# Designing a minibinder for the sheet face of a cupin domain

A β-sheet offers a binder exposed backbone groups that need hydrogen-bond partners, and a broad face where greasy and charged side chains lie close together. The problem is to cover the greasy ones without stranding the polar ones. Here the sheet belongs to an (S)-ureidoglycine aminohydrolase cupin domain-containing protein from Micrococcales.

Target sequence: MSYRLWAREDLRTGIWEVTPGEFKSTRPGYDEICQILSGSGTITEPDGSSFEIGPGTLFVTPAGWEGHWTIRETVRKMWVVKNVPADAEQ

Starting binder, 81 residues: SEEEEENSKKAFVISREDFIELMAKELGISKEEVEELFDKQAKPLEKYEDVDDDEMMEGVSKIYDFFKKLFKKKRGENESN

Here is the predicted structure of the unmutated complex.
Amino acid sequence: MSYRLWAREDLRTGIWEVTPGEFKSTRPGYDEICQILSGSGTITEPDGSSFEIGPGTLFVTPAGWEGHWTIRETVRKMWVVKNVPADAEQ
Amino acid sequence: SEEEEENSKKAFVISREDFIELMAKELGISKEEVEELFDKQAKPLEKYEDVDDDEMMEGVSKIYDFFKKLFKKKRGENESN
Repeated sequence: MSYRLWAREDLRTGIWEVTPGEFKSTRPGYDEICQILSGSGTITEPDGSSFEIGPGTLFVTPAGWEGHWTIRETVRKMWVVKNVPADAEQ
Repeated sequence: SEEEEENSKKAFVISREDFIELMAKELGISKEEVEELFDKQAKPLEKYEDVDDDEMMEGVSKIYDFFKKLFKKKRGENESN
């Protein structure tokens, strides 16, 4: 769950933390850049593939992404999202 | 299909150390300088009080743009940009 947020114009960034458990995560209409600061876990994608997350792991989850998270040690993550409004002109 | 919806919906993963090295080379600055951009965002709250909001978000924007470039390259290695 996010617990710190900065936003300016079309960018948002923050800190997120979750205790051990399992959950599904999605990206409706946005990309998200993730950096794992601490903790451990595994992310499994719909095609059955998976990757480990831990300190020093960086990843981008594209719009429409789905992932199943298995958290073994409380994960702290910083994230970056850029707002891309549909058909927006400014 | 080649690299259809599944490939476009997969995460792109890289180590922090590799990312810092690539970004430093691209921007023509030291790895330490790139690391400081990351640290501004991740540091304890007292450090955030010393960071100007414009400077913070400018750094975040640079990180975002470079990640997006790497993400596109990884997904479409043989694809024109």

All structures and effects on binding are computed, and none is measured.

The starting binder pairs its short strand with the target's backbone at Leu58 and Val60, while its fourth helix crosses the sheet from the target's Trp6 to Pro62. Each round applies its swaps to the running best.

## Round 1: positions 45 and 60

Leucine 45 to asparagine and valine 60 to alanine together score above the start, giving a new running best. The binder's Asn45 rests against the target's Arg4, which leucine only grazed. Ala60 keeps valine's contacts with the target's Thr13 and Val80, and the binder's Ile63 gains the target's Ile33. A smaller side chain may let the helix settle, though neither swap is tested alone.

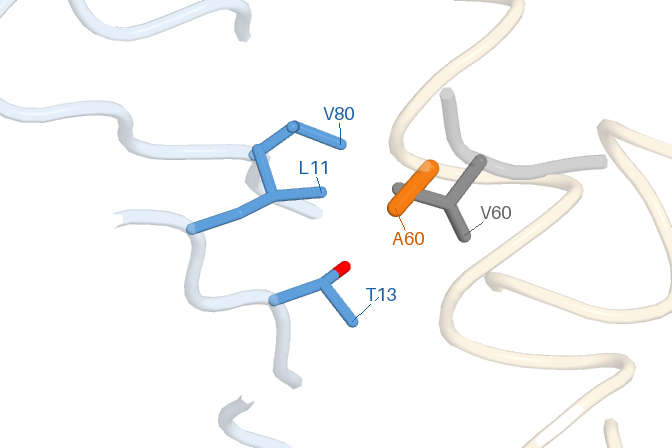
Valine 60 to alanine near target Leu11, Thr13 and Val80, with the old side chain gray, the new one orange and target residues blue. In every panel, a dashed line is a polar contact in that particular model; the text goes by what most predictions agree on, which may be fewer bonds.

## Round 2: positions 14, 42 and 61

Isoleucine 14 to glutamate, alanine 42 to glutamate and serine 61 to aspartate score about level with the running best, which stays. The binder's Glu14 preserves backbone pairing with the target's Leu58 but loses the packing. Glu42 hydrogen-bonds to the target's Gln35 as the binder's Arg16 stops doing so, perhaps an even trade. Asp61 hardly reaches the target.

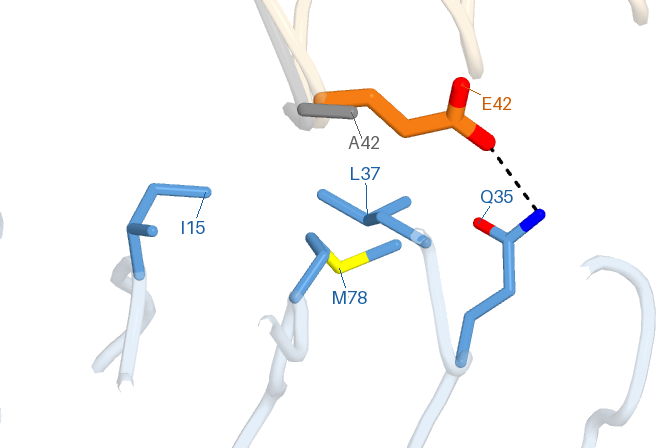
Alanine 42 to glutamate, with target Ile15, Gln35, Leu37 and Met78.

## Round 3: positions 14, 56 and 64

With isoleucine 14 to glycine, methionine 56 to phenylalanine and tyrosine 64 to phenylalanine, the design is far inferior by the score. Both new rings reach more target residues, although Phe64 cannot hydrogen-bond to the target's Asp31. Gly14 still pairs with the target's Leu58 but no longer packs there. Since glutamate also lost that packing, glycine's flexibility in a strand is a likelier suspect.

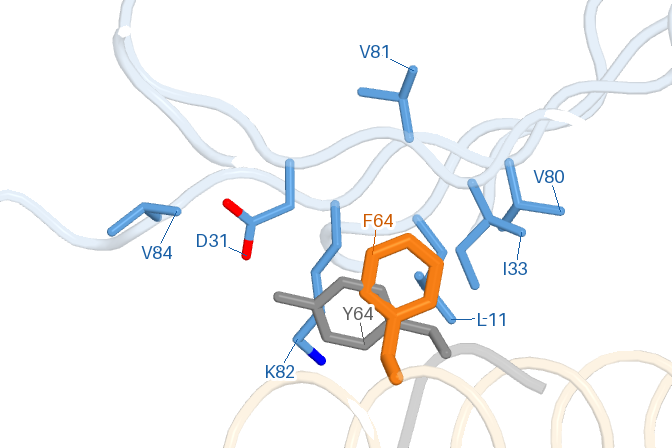
Tyrosine 64 to phenylalanine, with target Asp31, Ile33, Val80 and Lys82.

## Round 4: positions 8 and 42

Serine 8 to methionine with alanine 42 to valine is superior by the score, and both carry forward. The binder's Val42 keeps alanine's contact with the target's Leu37 and adds Met78, plausibly filling a greasy gap. Met8, like serine, only skims the target's Pro62. The gain comes despite the binder's Tyr64 losing its bond to the target's Asp31.

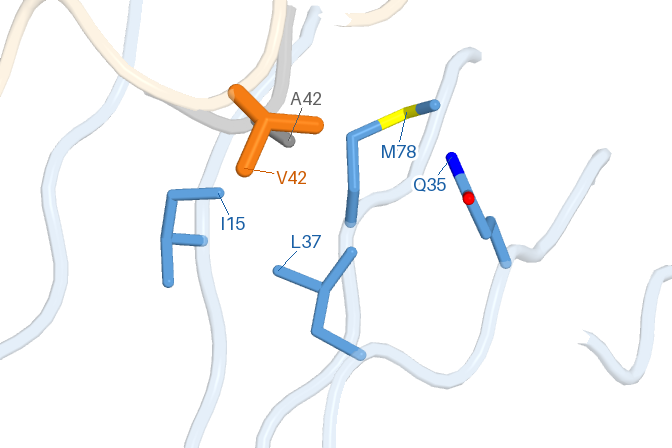
Alanine 42 to valine, with target Ile15, Leu37 and Met78.

## Round 5: positions 16, 19 and 63

Arginine 16 to histidine, phenylalanine 19 to leucine and isoleucine 63 to leucine score far below the running best. His16 gives up arginine's hydrogen bonds to the target's Gln35 and Gly56 backbone, possibly loosening that end of the interface. The new leucines pack against the target's Leu58 and Ile33 respectively, but the binder's Phe38 leaves the target's Leu58 and Met78.

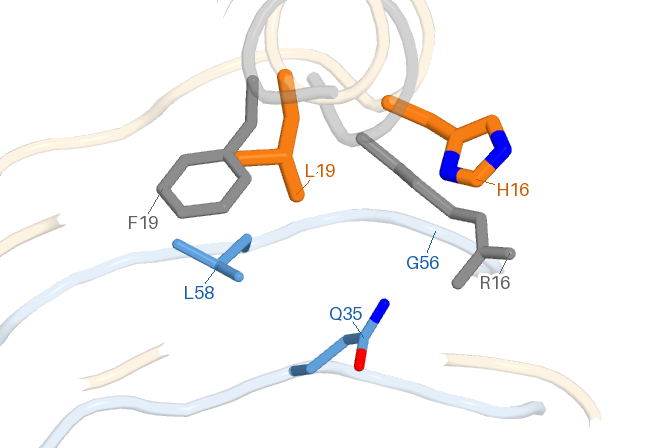
Arginine 16 to histidine and phenylalanine 19 to leucine, with target Gln35, Gly56 and Leu58.

## Round 6: positions 6, 38 and 64

Combining glutamate 6 to lysine, phenylalanine 38 to serine and tyrosine 64 to phenylalanine gives a far inferior score. No reliable complex is predicted. The binder's Glu6 had no steady target contact, whereas Phe38 covered the target's Gln35, Leu58 and Met78. Serine is too small to cover that patch, a plausible but unisolated cause.

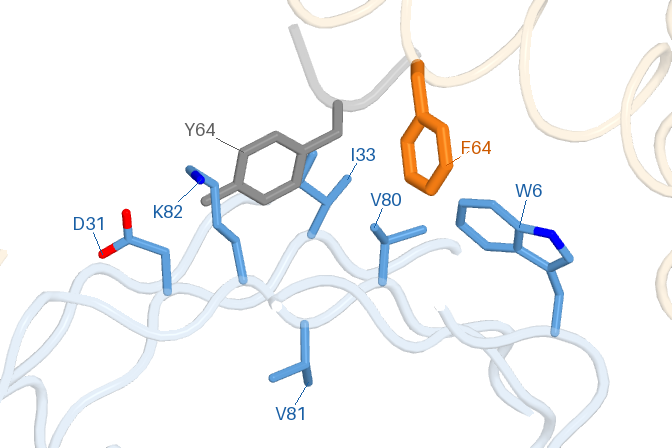
Tyrosine 64 to phenylalanine, with target Asp31, Ile33, Val80 and Lys82.

## Round 7: positions 9, 12 and 71

Lysine 9 to arginine, phenylalanine 12 to tryptophan and phenylalanine 71 to arginine score below the running best. Arg9 meets the target's Gly64, and Trp12 retains the strand pairing. Arg71 trades packing on the target's Val60 and Pro62 for a salt bridge with Asp31, which may not repay the lost nonpolar cover.

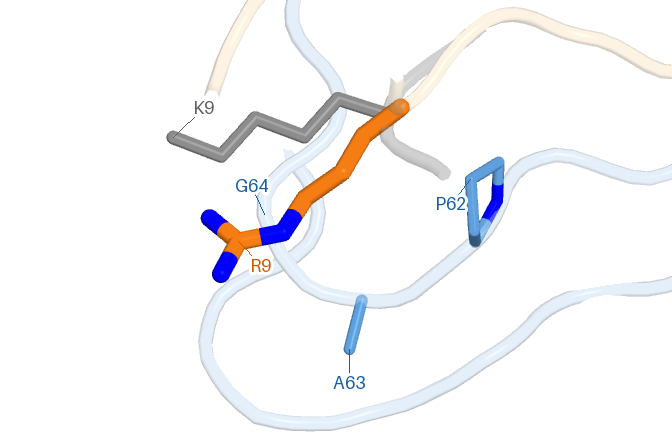
Lysine 9 to arginine, with target Pro62, Ala63 and Gly64.

## Round 8: positions 15 and 67

The design carrying serine 15 to asparagine and phenylalanine 67 to tryptophan is inferior by the score. Position 15 stays at the fringe, by the target's Gly56. Trp67 keeps the target's Ile33, Leu58 and Val60 but loses Phe59, while the binder's Phe71 comes off the target's Val60. The larger ring may crowd this patch.

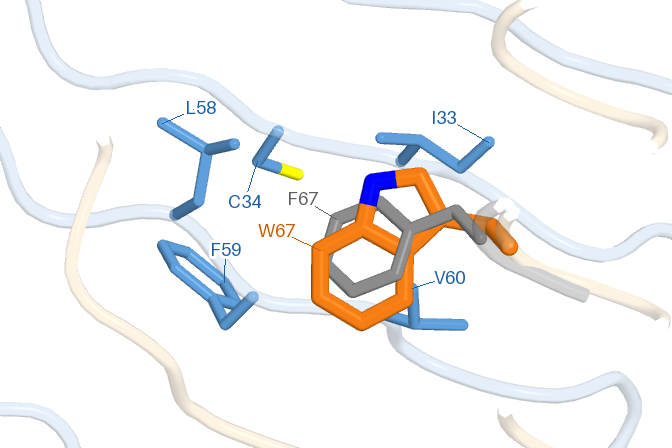
Phenylalanine 67 to tryptophan, with target Ile33, Leu58, Phe59 and Val60.

## Round 9: positions 16, 48 and 67

Arginine 16 to glutamate, tyrosine 48 to glycine and phenylalanine 67 to methionine score above the running best and are kept. Despite the charge reversal, Glu16 bonds to the target's Gln35 and Gly56 as arginine did. Flexible Met67 keeps all of phenylalanine's partners, and position 48 has no steady contact either way. The binder's Tyr64 regains its bond to the target's Asp31, but the contacts single out no swap.

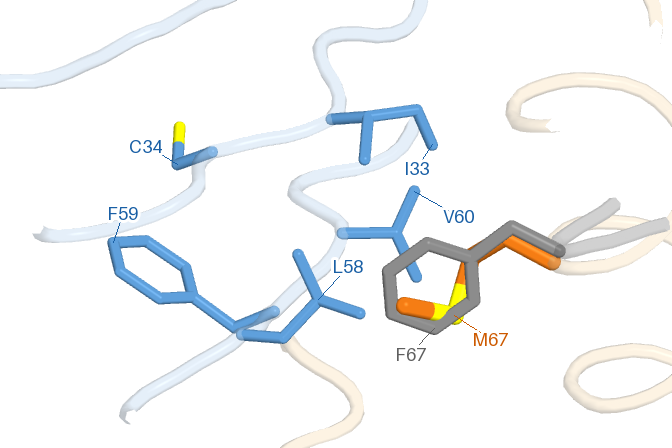
Phenylalanine 67 to methionine, with target Ile33, Leu58, Phe59 and Val60.

## Round 10: positions 64 and 71

Tyrosine 64 to histidine plus phenylalanine 71 to lysine scores far below the running best. The binder adopts a different pose: His64 lies on the target's Trp6, away from Asp31, Ile33 and Lys82, and Lys71 finds no steady partner. Making both anchors more polar probably undermines the helix's placement.

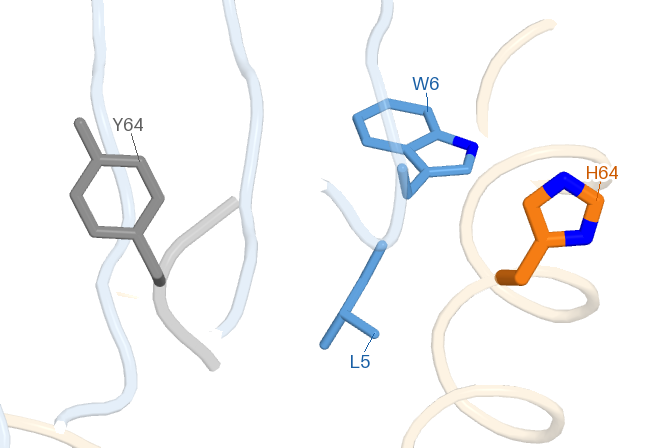
Tyrosine 64 to histidine, with the old binder laid onto the new pose beside target Leu5 and Trp6.

## Round 11: positions 38 and 67

By the score, phenylalanine 38 to tyrosine with methionine 67 to valine is far inferior. Tyr38 hydrogen-bonds to the target's Gln35 but abandons Leu58 and Met78, and the binder's Glu16 loses its own bond to that glutamine. Shorter Val67 misses the target's Leu58 and Phe59. Both swaps withdraw from that same leucine, which may explain the drop.

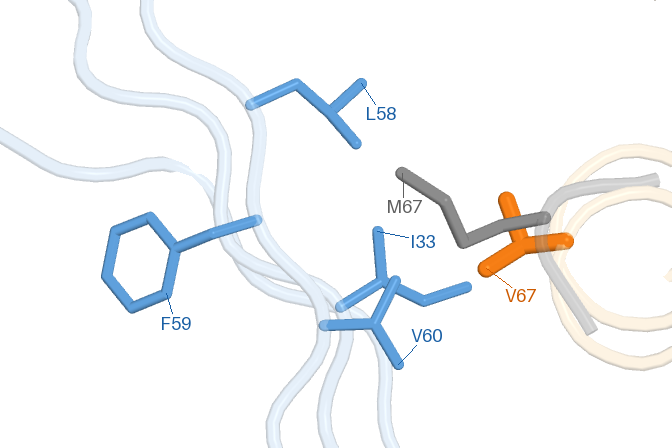
Methionine 67 to valine, with target Ile33, Leu58, Phe59 and Val60.

## Round 12: positions 11 and 64

Alanine 11 to arginine and tyrosine 64 to isoleucine score far below the running best. No trustworthy pose emerges. The binder's Ala11 sat against the target's Phe51, its backbone bonded to Glu45, where arginine may not fit. Isoleucine also lacks the flat ring that spanned the target's Asp31, Ile33 and Lys82.

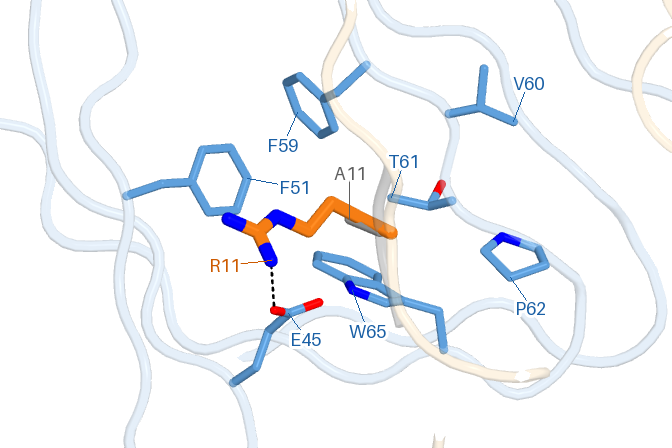
Alanine 11 to arginine, with target Glu45, Phe51, Phe59 and Trp65.

## Round 13: positions 53 and 64

Aspartate 53 to isoleucine with tyrosine 64 to phenylalanine leaves the score essentially unchanged, so the running best stands. Ile53 replaces a hydrogen bond to the target's Trp6 with packing. Phe64 loses the bond to the target's Asp31 but adds Val80 and Val81. The hydroxyl thus looks dispensable, pointing to the accompanying swaps in rounds 3 and 6.

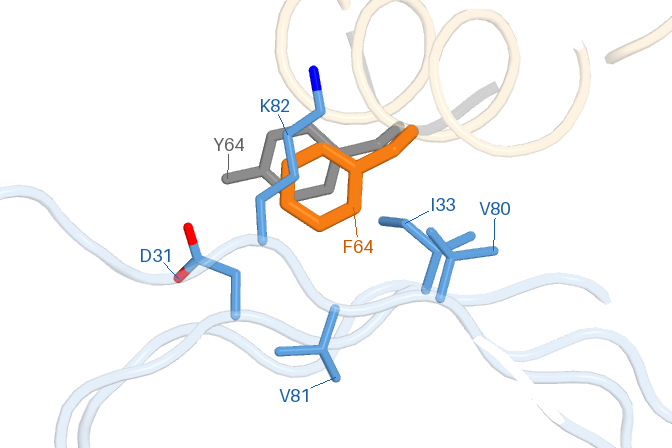
Tyrosine 64 to phenylalanine, with target Asp31, Ile33, Val80, Val81 and Lys82.

## Round 14: positions 41 and 44

Glutamine 41 to phenylalanine and proline 44 to leucine yield a far inferior score. Phe41 touches the target's Met78 as glutamine did, while Leu44 loses proline's contact with the target's Arg4. The binder's Phe38 also slips off the target's Leu58. Removing proline may reshape the loop.

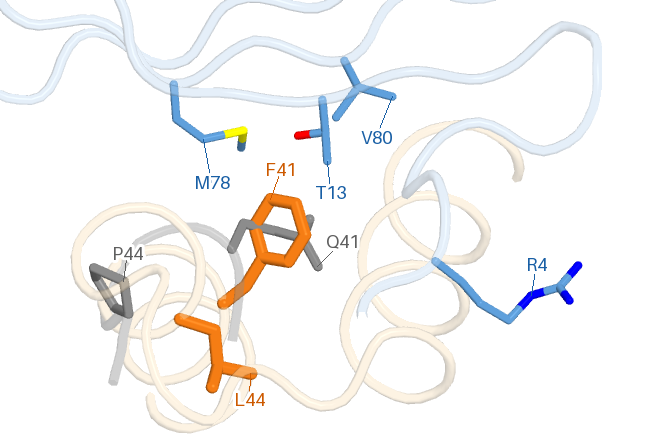
Glutamine 41 to phenylalanine and proline 44 to leucine, with target Arg4, Thr13, Met78 and Val80.

## Round 15: positions 44 and 65

After proline 44 to aspartate and aspartate 65 to alanine, the design scores far below the running best. Its placement is too uncertain to read contacts. The binder's Asp65 had only brushed the target's Lys82, so suspicion again falls on losing the rigid proline, even with a charge that could complement the target's Arg4.

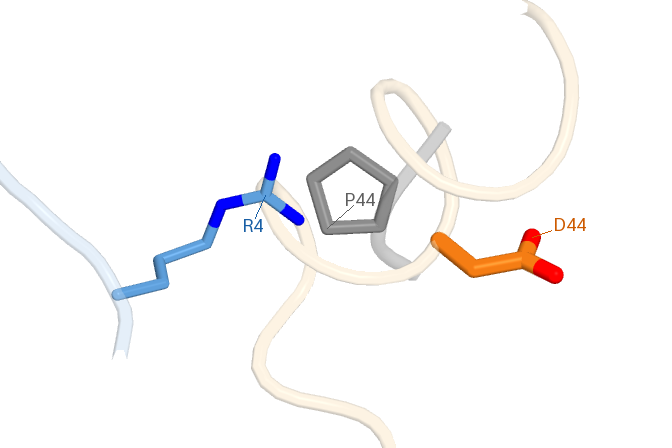
Proline 44 to aspartate, with the variant laid onto the earlier design's pose beside target Arg4.

## Round 16: positions 12, 54 and 60

Phenylalanine 12 to isoleucine, aspartate 54 to glutamate and alanine 60 to tyrosine are far inferior by the score. Ile12 keeps backbone pairing with the target's Val60 but loses the packing, and Glu54 drops the salt bridge to the target's Arg8. Tyr60 reaches the target's Met78 while the binder's Phe38 loses it, suggesting crowding.

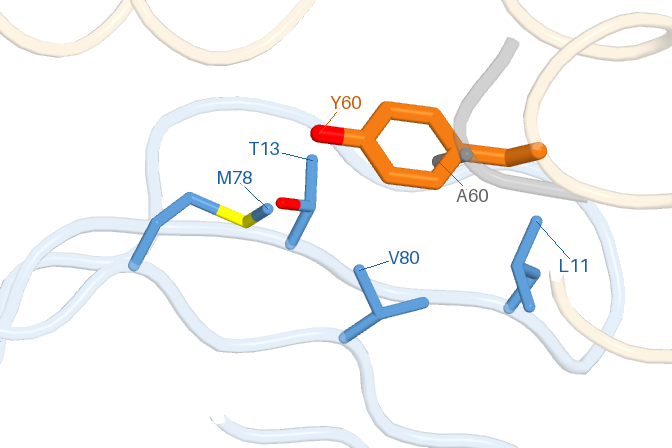
Alanine 60 to tyrosine, with target Leu11, Thr13, Met78 and Val80.

## The overall best design

The round 9 design, which carries the swaps from rounds 1, 4 and 9, scores far above the start and has a confidently predicted interface.

Final binder: SEEEEENMKKAFVISEEDFIELMAKELGISKEEVEELFDKQVKPNEKGEDVDDDEMMEGASKIYDFMKKLFKKKRGENESN

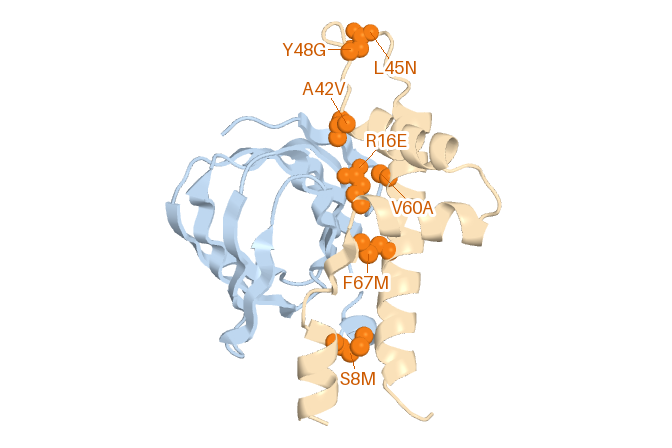
The whole final complex, with the target pale blue, the binder pale orange and side chains that differ from the start as orange spheres.

## What this target wants

Because swaps came in groups, these preferences are inferences. The predictions favor a binder strand paired with the target's Leu58 and Val60, with binder position 16 extending the hydrogen bonds to the target's Gly56 and Gln35. Either glutamate or arginine manages this.

On the sheet face, they favor nonpolar side chains of matched size. The binder's Phe38 and Val42 cover the target's Leu58, Met78 and Leu37 between them, and small Ala60 fits over the target's Thr13 and Val80. Methionine or phenylalanine at binder 67 fills the patch by the target's Ile33 and Phe59, tyrosine or phenylalanine at 64 lies beside the target's Lys82, and the binder's Phe71 caps the target's Val60 and Pro62. At the rim, the binder's Lys10 pairs with the target's Glu45 and Asp47, and its Asp54 with the target's Arg8.

In the binder, the predictions argue against glycine in the strand, replacing Pro44, bulk at 11 or 60, tryptophan or valine at 67, and polar substitutes at 38 or 71, even those that bring a new hydrogen bond or salt bridge.